User: The target is a WYL domain-containing protein from Bacillales.

Target sequence: MNGLLKRSLESGEILEMIYLSNKNQLSQRKIKVVDISSNTFRAYCFTRRQPRIFRISNVLSIGPERKKFWEGAAG

Starting nanobody, numbered sequentially along the chain: QLQLVESGGGLVQAGGSLRLSCTASGSAYYMGWFRQGPGKEREFVAVIYISGGKTYYVDSVKGRFTISRDNAKNTLYLQMNSLKSEDTAVYYCAAAEGIDSDFGYWGKGTRVTVSS

The predicted pose of the binder on its target:
């Protein structure tokens, strides 16, 4: 996860994540990381069109917007 | 219940400057400015994180606008320089009370009109 966050910070790569807030609300978000701290990161959220602080421990899944684990797999 | 009151809007010629203010009734984890131009959706302009004072801007205002905060007064500022006609909008102050929250508190807005 830290490598993906750092790559987004450095290159502007858009990430897609599943996030579970402290109020137990699940959401899917497209983001660009703008800063990384030890327990949180700050990102612009394209889904909600605003910046936001996210807790690293609350990220359920994260990857590049078009990341594929089985490239070339038959459809 | 956090309340936000904006001031400082007005009519200004292109190339001019304005400073917007927003007084908050309590503490927030981060605050920002958004704007809504005629016939457009509200868009992000700038944010300041209260701890550490880091700031981020939409690209179209970088180098022209400066967001800042006086923590003792709970007052957010937006210094707008080199104004362009496309900056014409109602400017909204917004705040997030918690670290793990979207912006949830909004002011009523202050109008900025930039004439050519």

Expert: Nothing here is measured in a lab: the structures are computed, and each outcome is a prediction drawn from the modelled interface.

User: Does mutating the binder's Asp100 to Leu help or hurt?

Expert: It is predicted to hurt badly. Asp100 forms a salt bridge with target Arg52 and hydrogen bonds to target Tyr19, Asn58 and the backbone of Asn22. Leucine is similar in size, but its side chain can make none of these bonds, which may explain why the variant has no reliable binding pose. The starting design remains the incumbent.

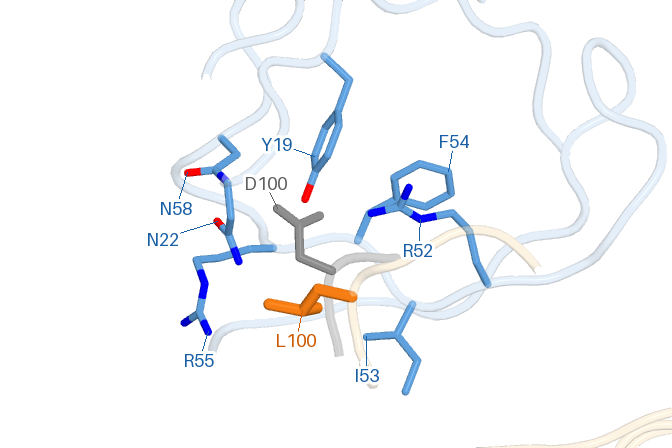
Binder Asp100 to Leu, with the old side chain gray, the new one orange, and target residues including Tyr19, Arg52 and Asn58 blue. The close-ups each come from a single predicted structure, whose polar contacts are dashed; the text follows the consensus of the predictions, so the two can differ.

User: Suppose the binder carries Tyr29 to Val. Does it become a poorer binder?

Expert: No, it is predicted to be about as good as before. Tyr29 has no consistent contact with the target, and valine only grazes target Ile53, so there seems little to lose. The incumbent stays.

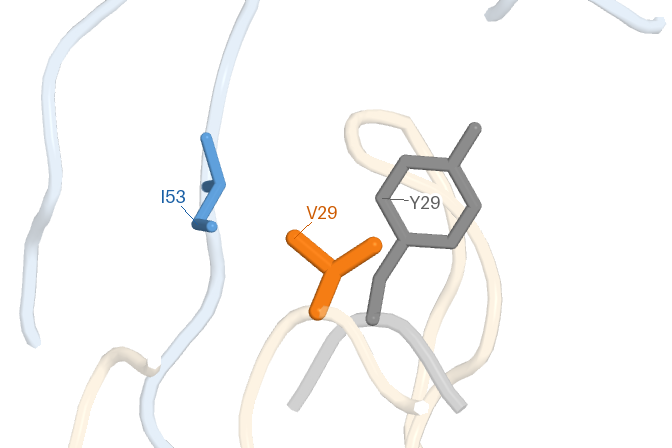
Binder Tyr29 to Val, with target Ile53.

User: How does a binder with Ile99 to Tyr and Asp100 to Glu compare with the incumbent?

Expert: It probably underperforms. Ile99 rests against target Ile53, next to the polar bonds of binder Asp100, and the variant cannot be placed with confidence. Glutamate keeps the charge but reaches farther, while tyrosine adds bulk. Either could spoil a close fit.

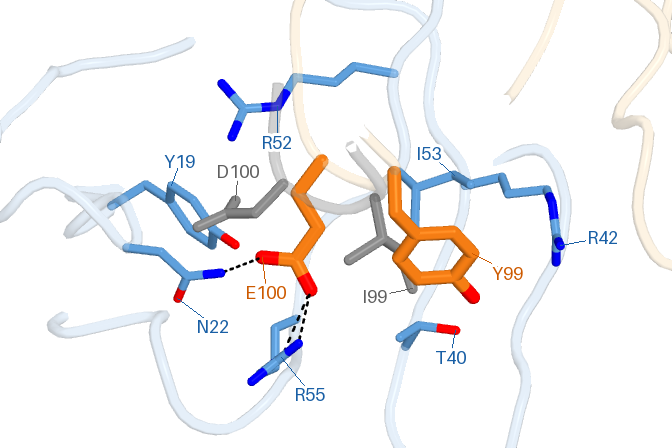
Binder Ile99 to Tyr and Asp100 to Glu, with target Tyr19, Arg52 and Ile53.

User: Is Asp102 to Ser with Phe103 to His harmful or helpful to the binder?

Expert: Very harmful, according to the prediction. Asp102 pairs with target Arg29, Arg48 and Arg52, while Phe103 lies against target Gln50 and Pro51. No dependable pose emerges for the variant. It gives up both a charge facing an arginine cluster and a hydrophobic ring, and this trial cannot separate their costs.

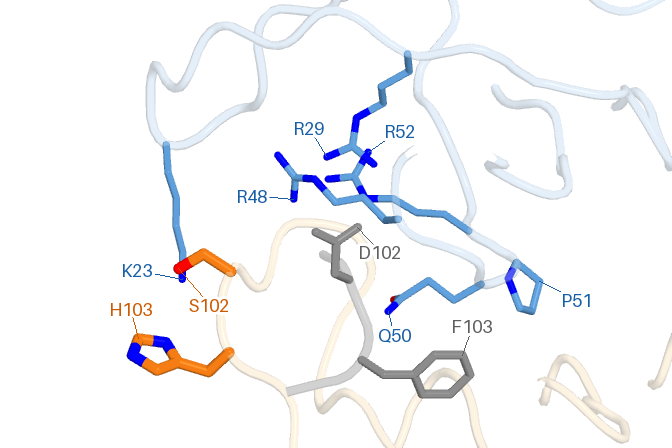
Binder Asp102 to Ser and Phe103 to His, overlaid on the earlier design's pose, with target Arg29, Arg48, Gln50, Pro51 and Arg52.

User: What are the binder mutations Val47 to Ile and Tyr56 to His likely to do to binding?

Expert: Likely nothing, as modelled. Isoleucine still meets target Pro51, and histidine takes over tyrosine's contact with target Val34. Both broadly preserve the old shape, which may be enough here. Neither is carried forward.

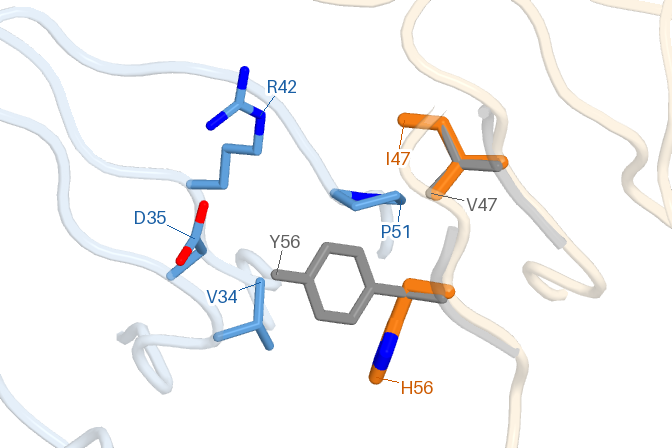
Binder Val47 to Ile and Tyr56 to His, with target Val34 and Pro51.

User: Is the binder with Tyr49 to Lys going to bind the target worse?

Expert: Yes, far worse in the prediction. Tyr49 lies against target Arg42 and Ile53, and with lysine the binder finds no convincing placement. A plausible reason is that a broad ring gives way to a flexible, positive side chain beside an arginine.

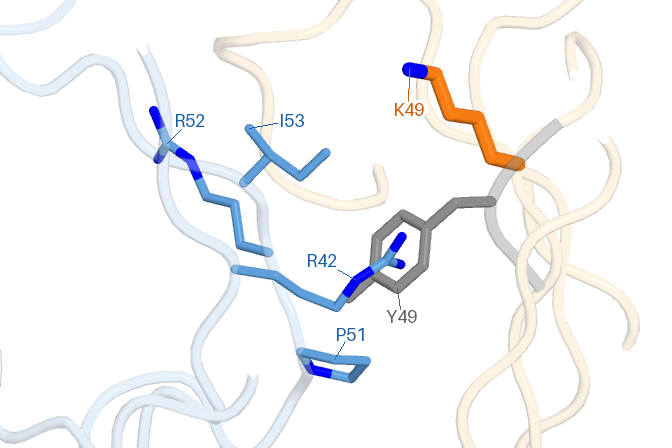
Binder Tyr49 to Lys, with target Arg42 and Ile53.

User: Does the binder's Tyr30 to Met help or hurt?

Expert: It is predicted to help. Tyr30 touches only Ile53 on the target, whereas methionine reaches Pro51, Arg52 and Ile53. Its flexible chain probably follows that strand better than a rigid ring can.

Elsewhere, binder Tyr56 gains contact with target Tyr44, and binder Ile99 with target Thr40 and Arg55. Binder Lys54 loses its salt bridge to target Asp35, and binder Asp100 its hydrogen bond to target Asn58. The Met30 variant becomes the incumbent.

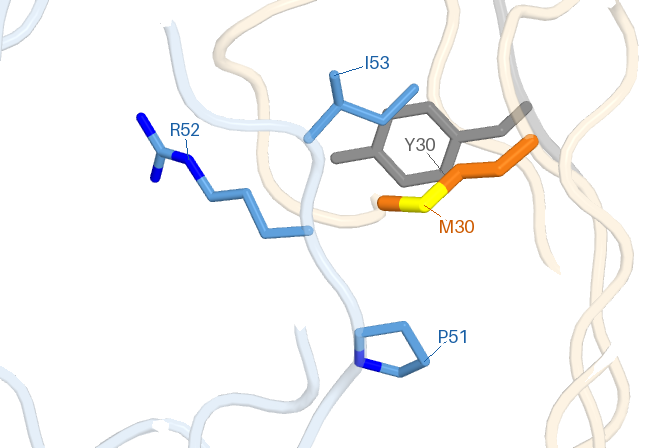
Binder Tyr30 to Met, with target Pro51, Arg52 and Ile53.

User: Suppose this binder also has Tyr56 to His and Phe103 to Leu. Does it become poorer?

Expert: Yes, it is predicted to be poorer. His56 keeps contact with target Val34 but loses target Tyr44. Leu103 retains the backbone hydrogen bond and packing with target Gln50 but misses target Pro51. Both smaller side chains seem to cover less surface. His56 is tolerated in the earlier pairing, but that background has no Tyr44 contact at this position to lose, so leucine cannot take all the blame.

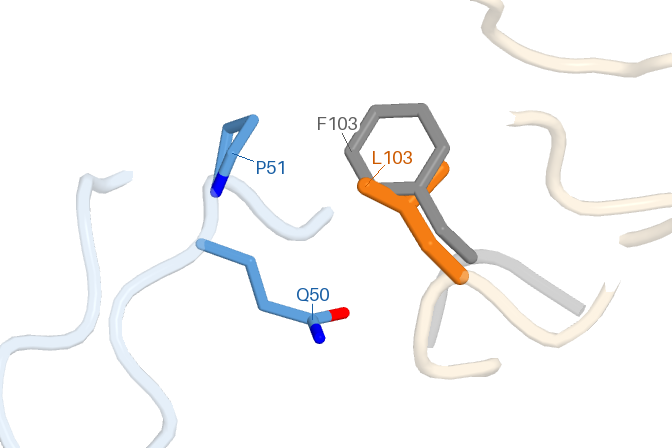
Binder Phe103 to Leu, with target Gln50 and Pro51.

User: Evaluate the binder with Tyr56 to Ala and Asp100 to Asn against the incumbent.

Expert: It probably underperforms by a wide margin. Alanine removes the ring that meets target Val34 and Tyr44, and asparagine keeps aspartate's shape without its charge for target Arg52. The resulting pose is uncertain, and either loss could be responsible.

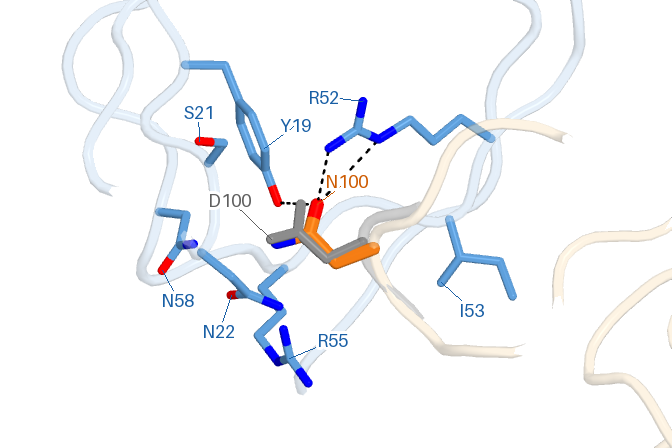
Binder Asp100 to Asn, with target Tyr19, Asn22 and Arg52.

User: Is the binder's Asp100 to Ser, on its own, harmful or helpful?

Expert: Very harmful, the prediction suggests. Serine still hydrogen bonds to target Tyr19, and its backbone still pairs with that of target Ile53. However, the bonds to target Arg52 and Asn22 disappear, as does the contact with target Ser21. A small hydroxyl apparently does only part of the carboxylate's job.

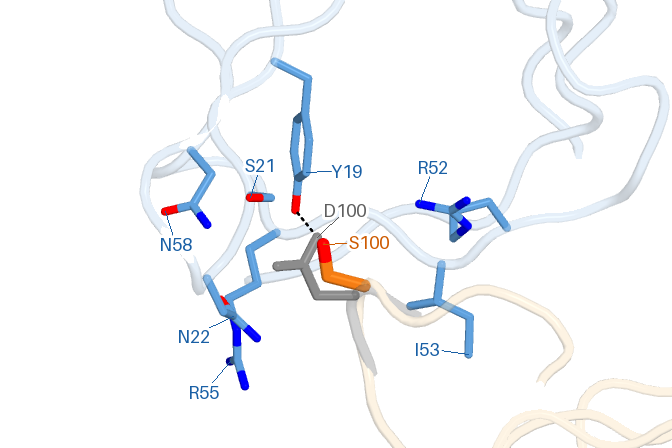
Binder Asp100 to Ser, with target Tyr19, Ser21, Asn22 and Arg52.

User: What are Tyr29 to Leu and Lys54 to Asn in the binder likely to do?

Expert: Likely nothing to predicted binding. Leucine settles against target Ile53, which tyrosine only brushes, and asparagine stays against target Asp35 as lysine does. Binder Asp100 gains contact with target Asn22 but loses its hydrogen bond to target Tyr19, so small changes may cancel. The incumbent stays.

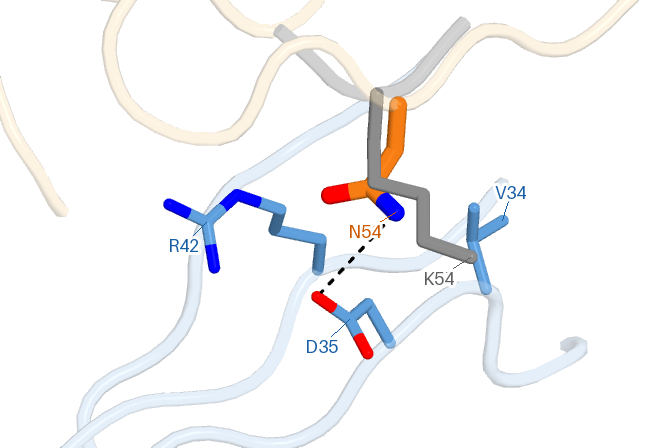
Binder Lys54 to Asn, with target Val34, Asp35 and Arg42.

User: Is the binder with Tyr49 to Phe and Gly52 to Asp going to bind worse?

Expert: No, it is predicted to bind better. Phenylalanine keeps the ring against target Arg42 and Ile53, giving up a hydrogen bond to the backbone of target Ala43. Where glycine makes no lasting contact, Asp52 forms a salt bridge with target Arg42, though it sits near the like charge of target Asp35.

Binder Lys54 also regains its salt bridge to that aspartate, and binder Tyr56 hydrogen bonds to target Lys32. Neither mutation can be credited alone, and both enter the incumbent.

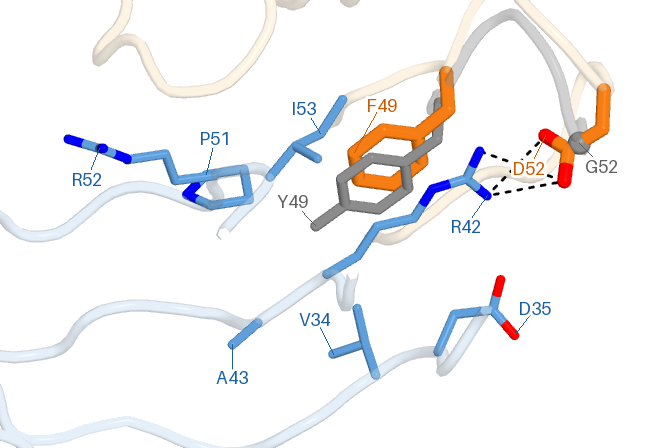
Binder Tyr49 to Phe and Gly52 to Asp, with target Asp35, Arg42, Ala43 and Ile53.

User: Does the binder's Asp100 to Gln help or hurt?

Expert: It hurts, as modelled. Glutamine preserves hydrogen bonds to target Tyr19 and Asn58, but loses the salt bridge to target Arg52 and the bond to the backbone of target Asn22. Binder Asp102 also parts from target Arg29. The site seems to favor a short, negative side chain over one that is merely polar.

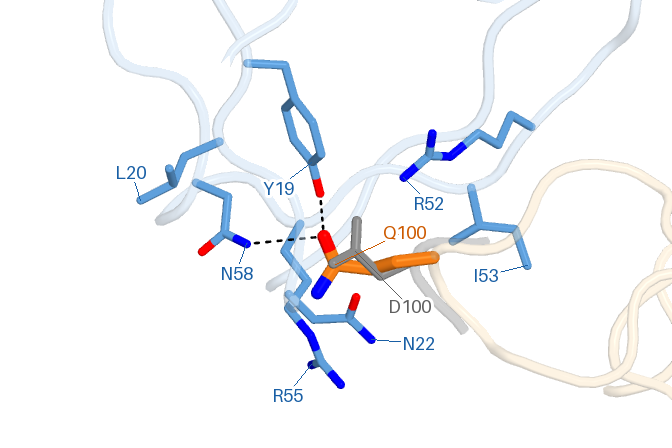
Binder Asp100 to Gln, with target Tyr19, Asn22, Arg52 and Asn58.

User: Suppose the binder has Lys54 to Gly. Is it poorer for that?

Expert: No, it is expected to do about as well. The salt bridge to target Asp35 goes, and glycine only skims target Arg42. That bridge apparently adds little, perhaps because water competes for both charges. The incumbent keeps Lys54.

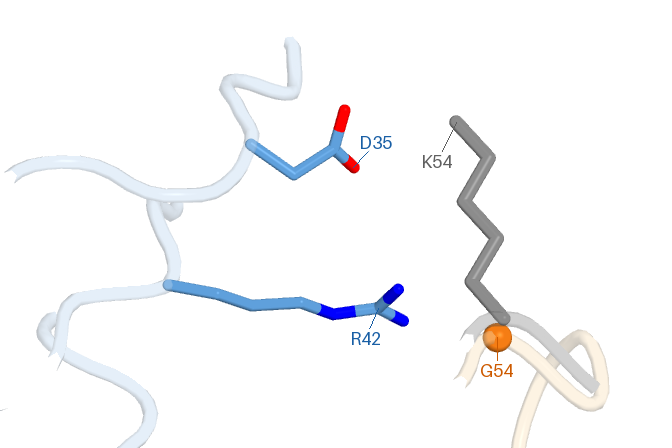
Binder Lys54 to Gly, with target Asp35 and Arg42.

User: How does the binder with Asp52 to Leu compare with the incumbent?

Expert: It probably matches it. Leucine replaces the salt bridge to target Arg42 with packing against the same residue, and removes the negative charge near target Asp35. These effects may offset each other, so a charge at binder position 52 looks optional. The incumbent is unchanged.

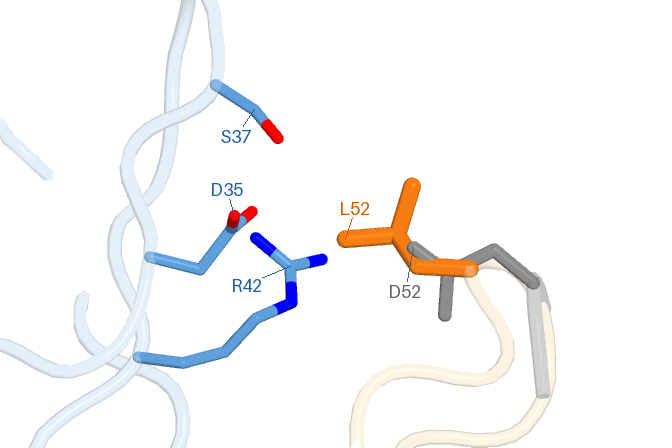
Binder Asp52 to Leu, with target Asp35, Ser37 and Arg42.

User: Is Tyr29 to Val with Asp52 to Tyr harmful or helpful to the binder?

Expert: Helpful, going by the prediction. Val29 sits against target Ile53, which Tyr29 hardly reaches. Tyr52 trades the salt bridge for packing along target Arg42 and a hydrogen bond to target Thr40, with no charge to repel target Asp35. Binder Phe49 also gains contact with target Pro51.

Valine alone makes no clear difference in the starting design, which points toward Tyr52, but the background differs and the credit may be shared. Both mutations join the incumbent.

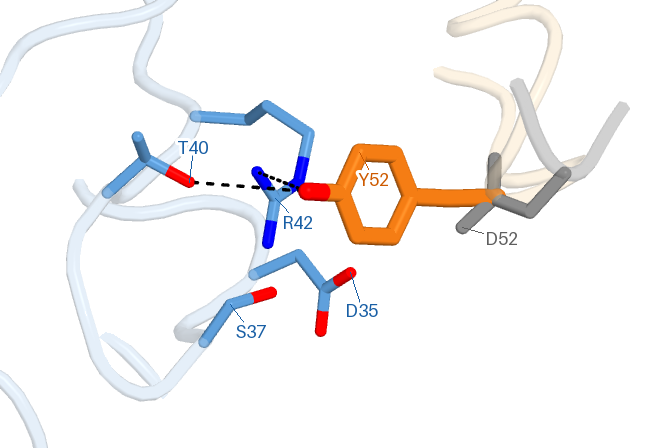
Binder Asp52 to Tyr, with target Asp35, Thr40 and Arg42.

User: Is the binder with Asp100 to Trp and Phe103 to Ser going to bind worse?

Expert: Yes, the prediction is far worse. Tryptophan puts a large neutral ring where aspartate bonds to target Tyr19, Asn22 and Arg52, while serine removes the ring covering target Gln50 and Pro51. No trustworthy pose results, and either mutation could account for that.

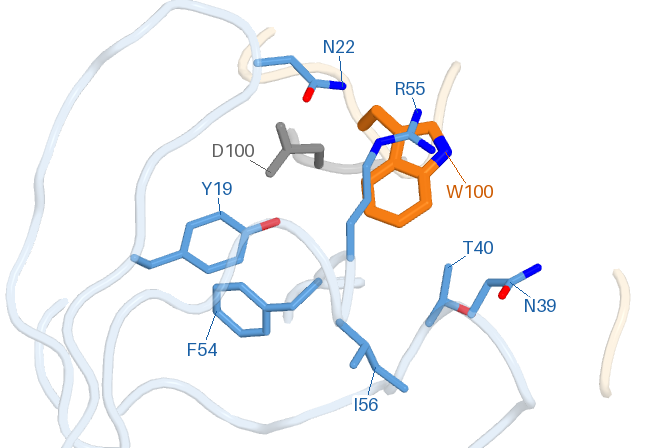
Binder Asp100 to Trp, overlaid on the earlier design's pose, with target Tyr19, Asn22 and Arg55.

User: Which design is best overall?

Expert: The incumbent, which differs from the start by Tyr29 to Val, Tyr30 to Met, Tyr49 to Phe and Gly52 to Tyr. It is predicted to be far better than the start, and its interface is modelled with confidence.

Final sequence: QLQLVESGGGLVQAGGSLRLSCTASGSAVMMGWFRQGPGKEREFVAVIFISYGKTYYVDSVKGRFTISRDNAKNTLYLQMNSLKSEDTAVYYCAAAEGIDSDFGYWGKGTRVTVSS

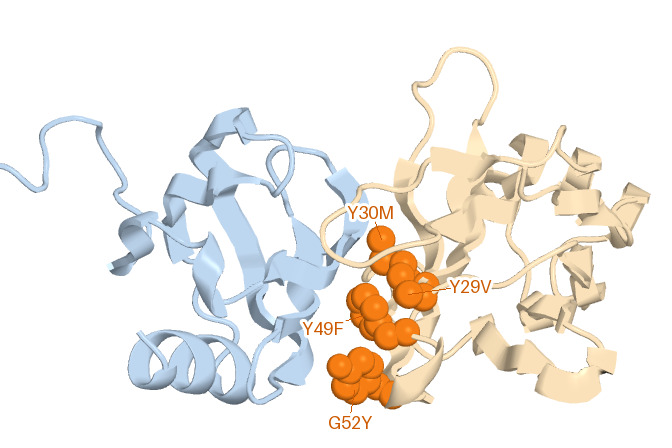
The whole final complex, with the target pale blue, the binder pale orange, and side chains that differ from the start as orange spheres.

User: What does this target want from a binder?

Expert: The predictions most clearly favor aspartate at binder position 100, facing target Tyr19, Asn22 and Arg52. Every variant that replaces it fares worse. They also favor keeping binder Asp102 at the target's arginine cluster and binder Phe103 over target Gln50 and Pro51, though that evidence comes from paired mutations.

Along the target strand from Pro51 to Ile53, they favor hydrophobic cover from the binder: flexible Met30, an aromatic ring at position 49, and probably Ile99. Beside target Thr40 and Arg42, the best design has binder Tyr52, which can both pack and hydrogen bond. Binder positions 29 and 54 look tolerant, while tyrosine is the cautious choice at 56.

The predictions argue against neutralizing or enlarging binder Asp100, putting lysine at binder position 49 beside target Arg42, and, less certainly, shrinking the binder's rings at 56 and 103.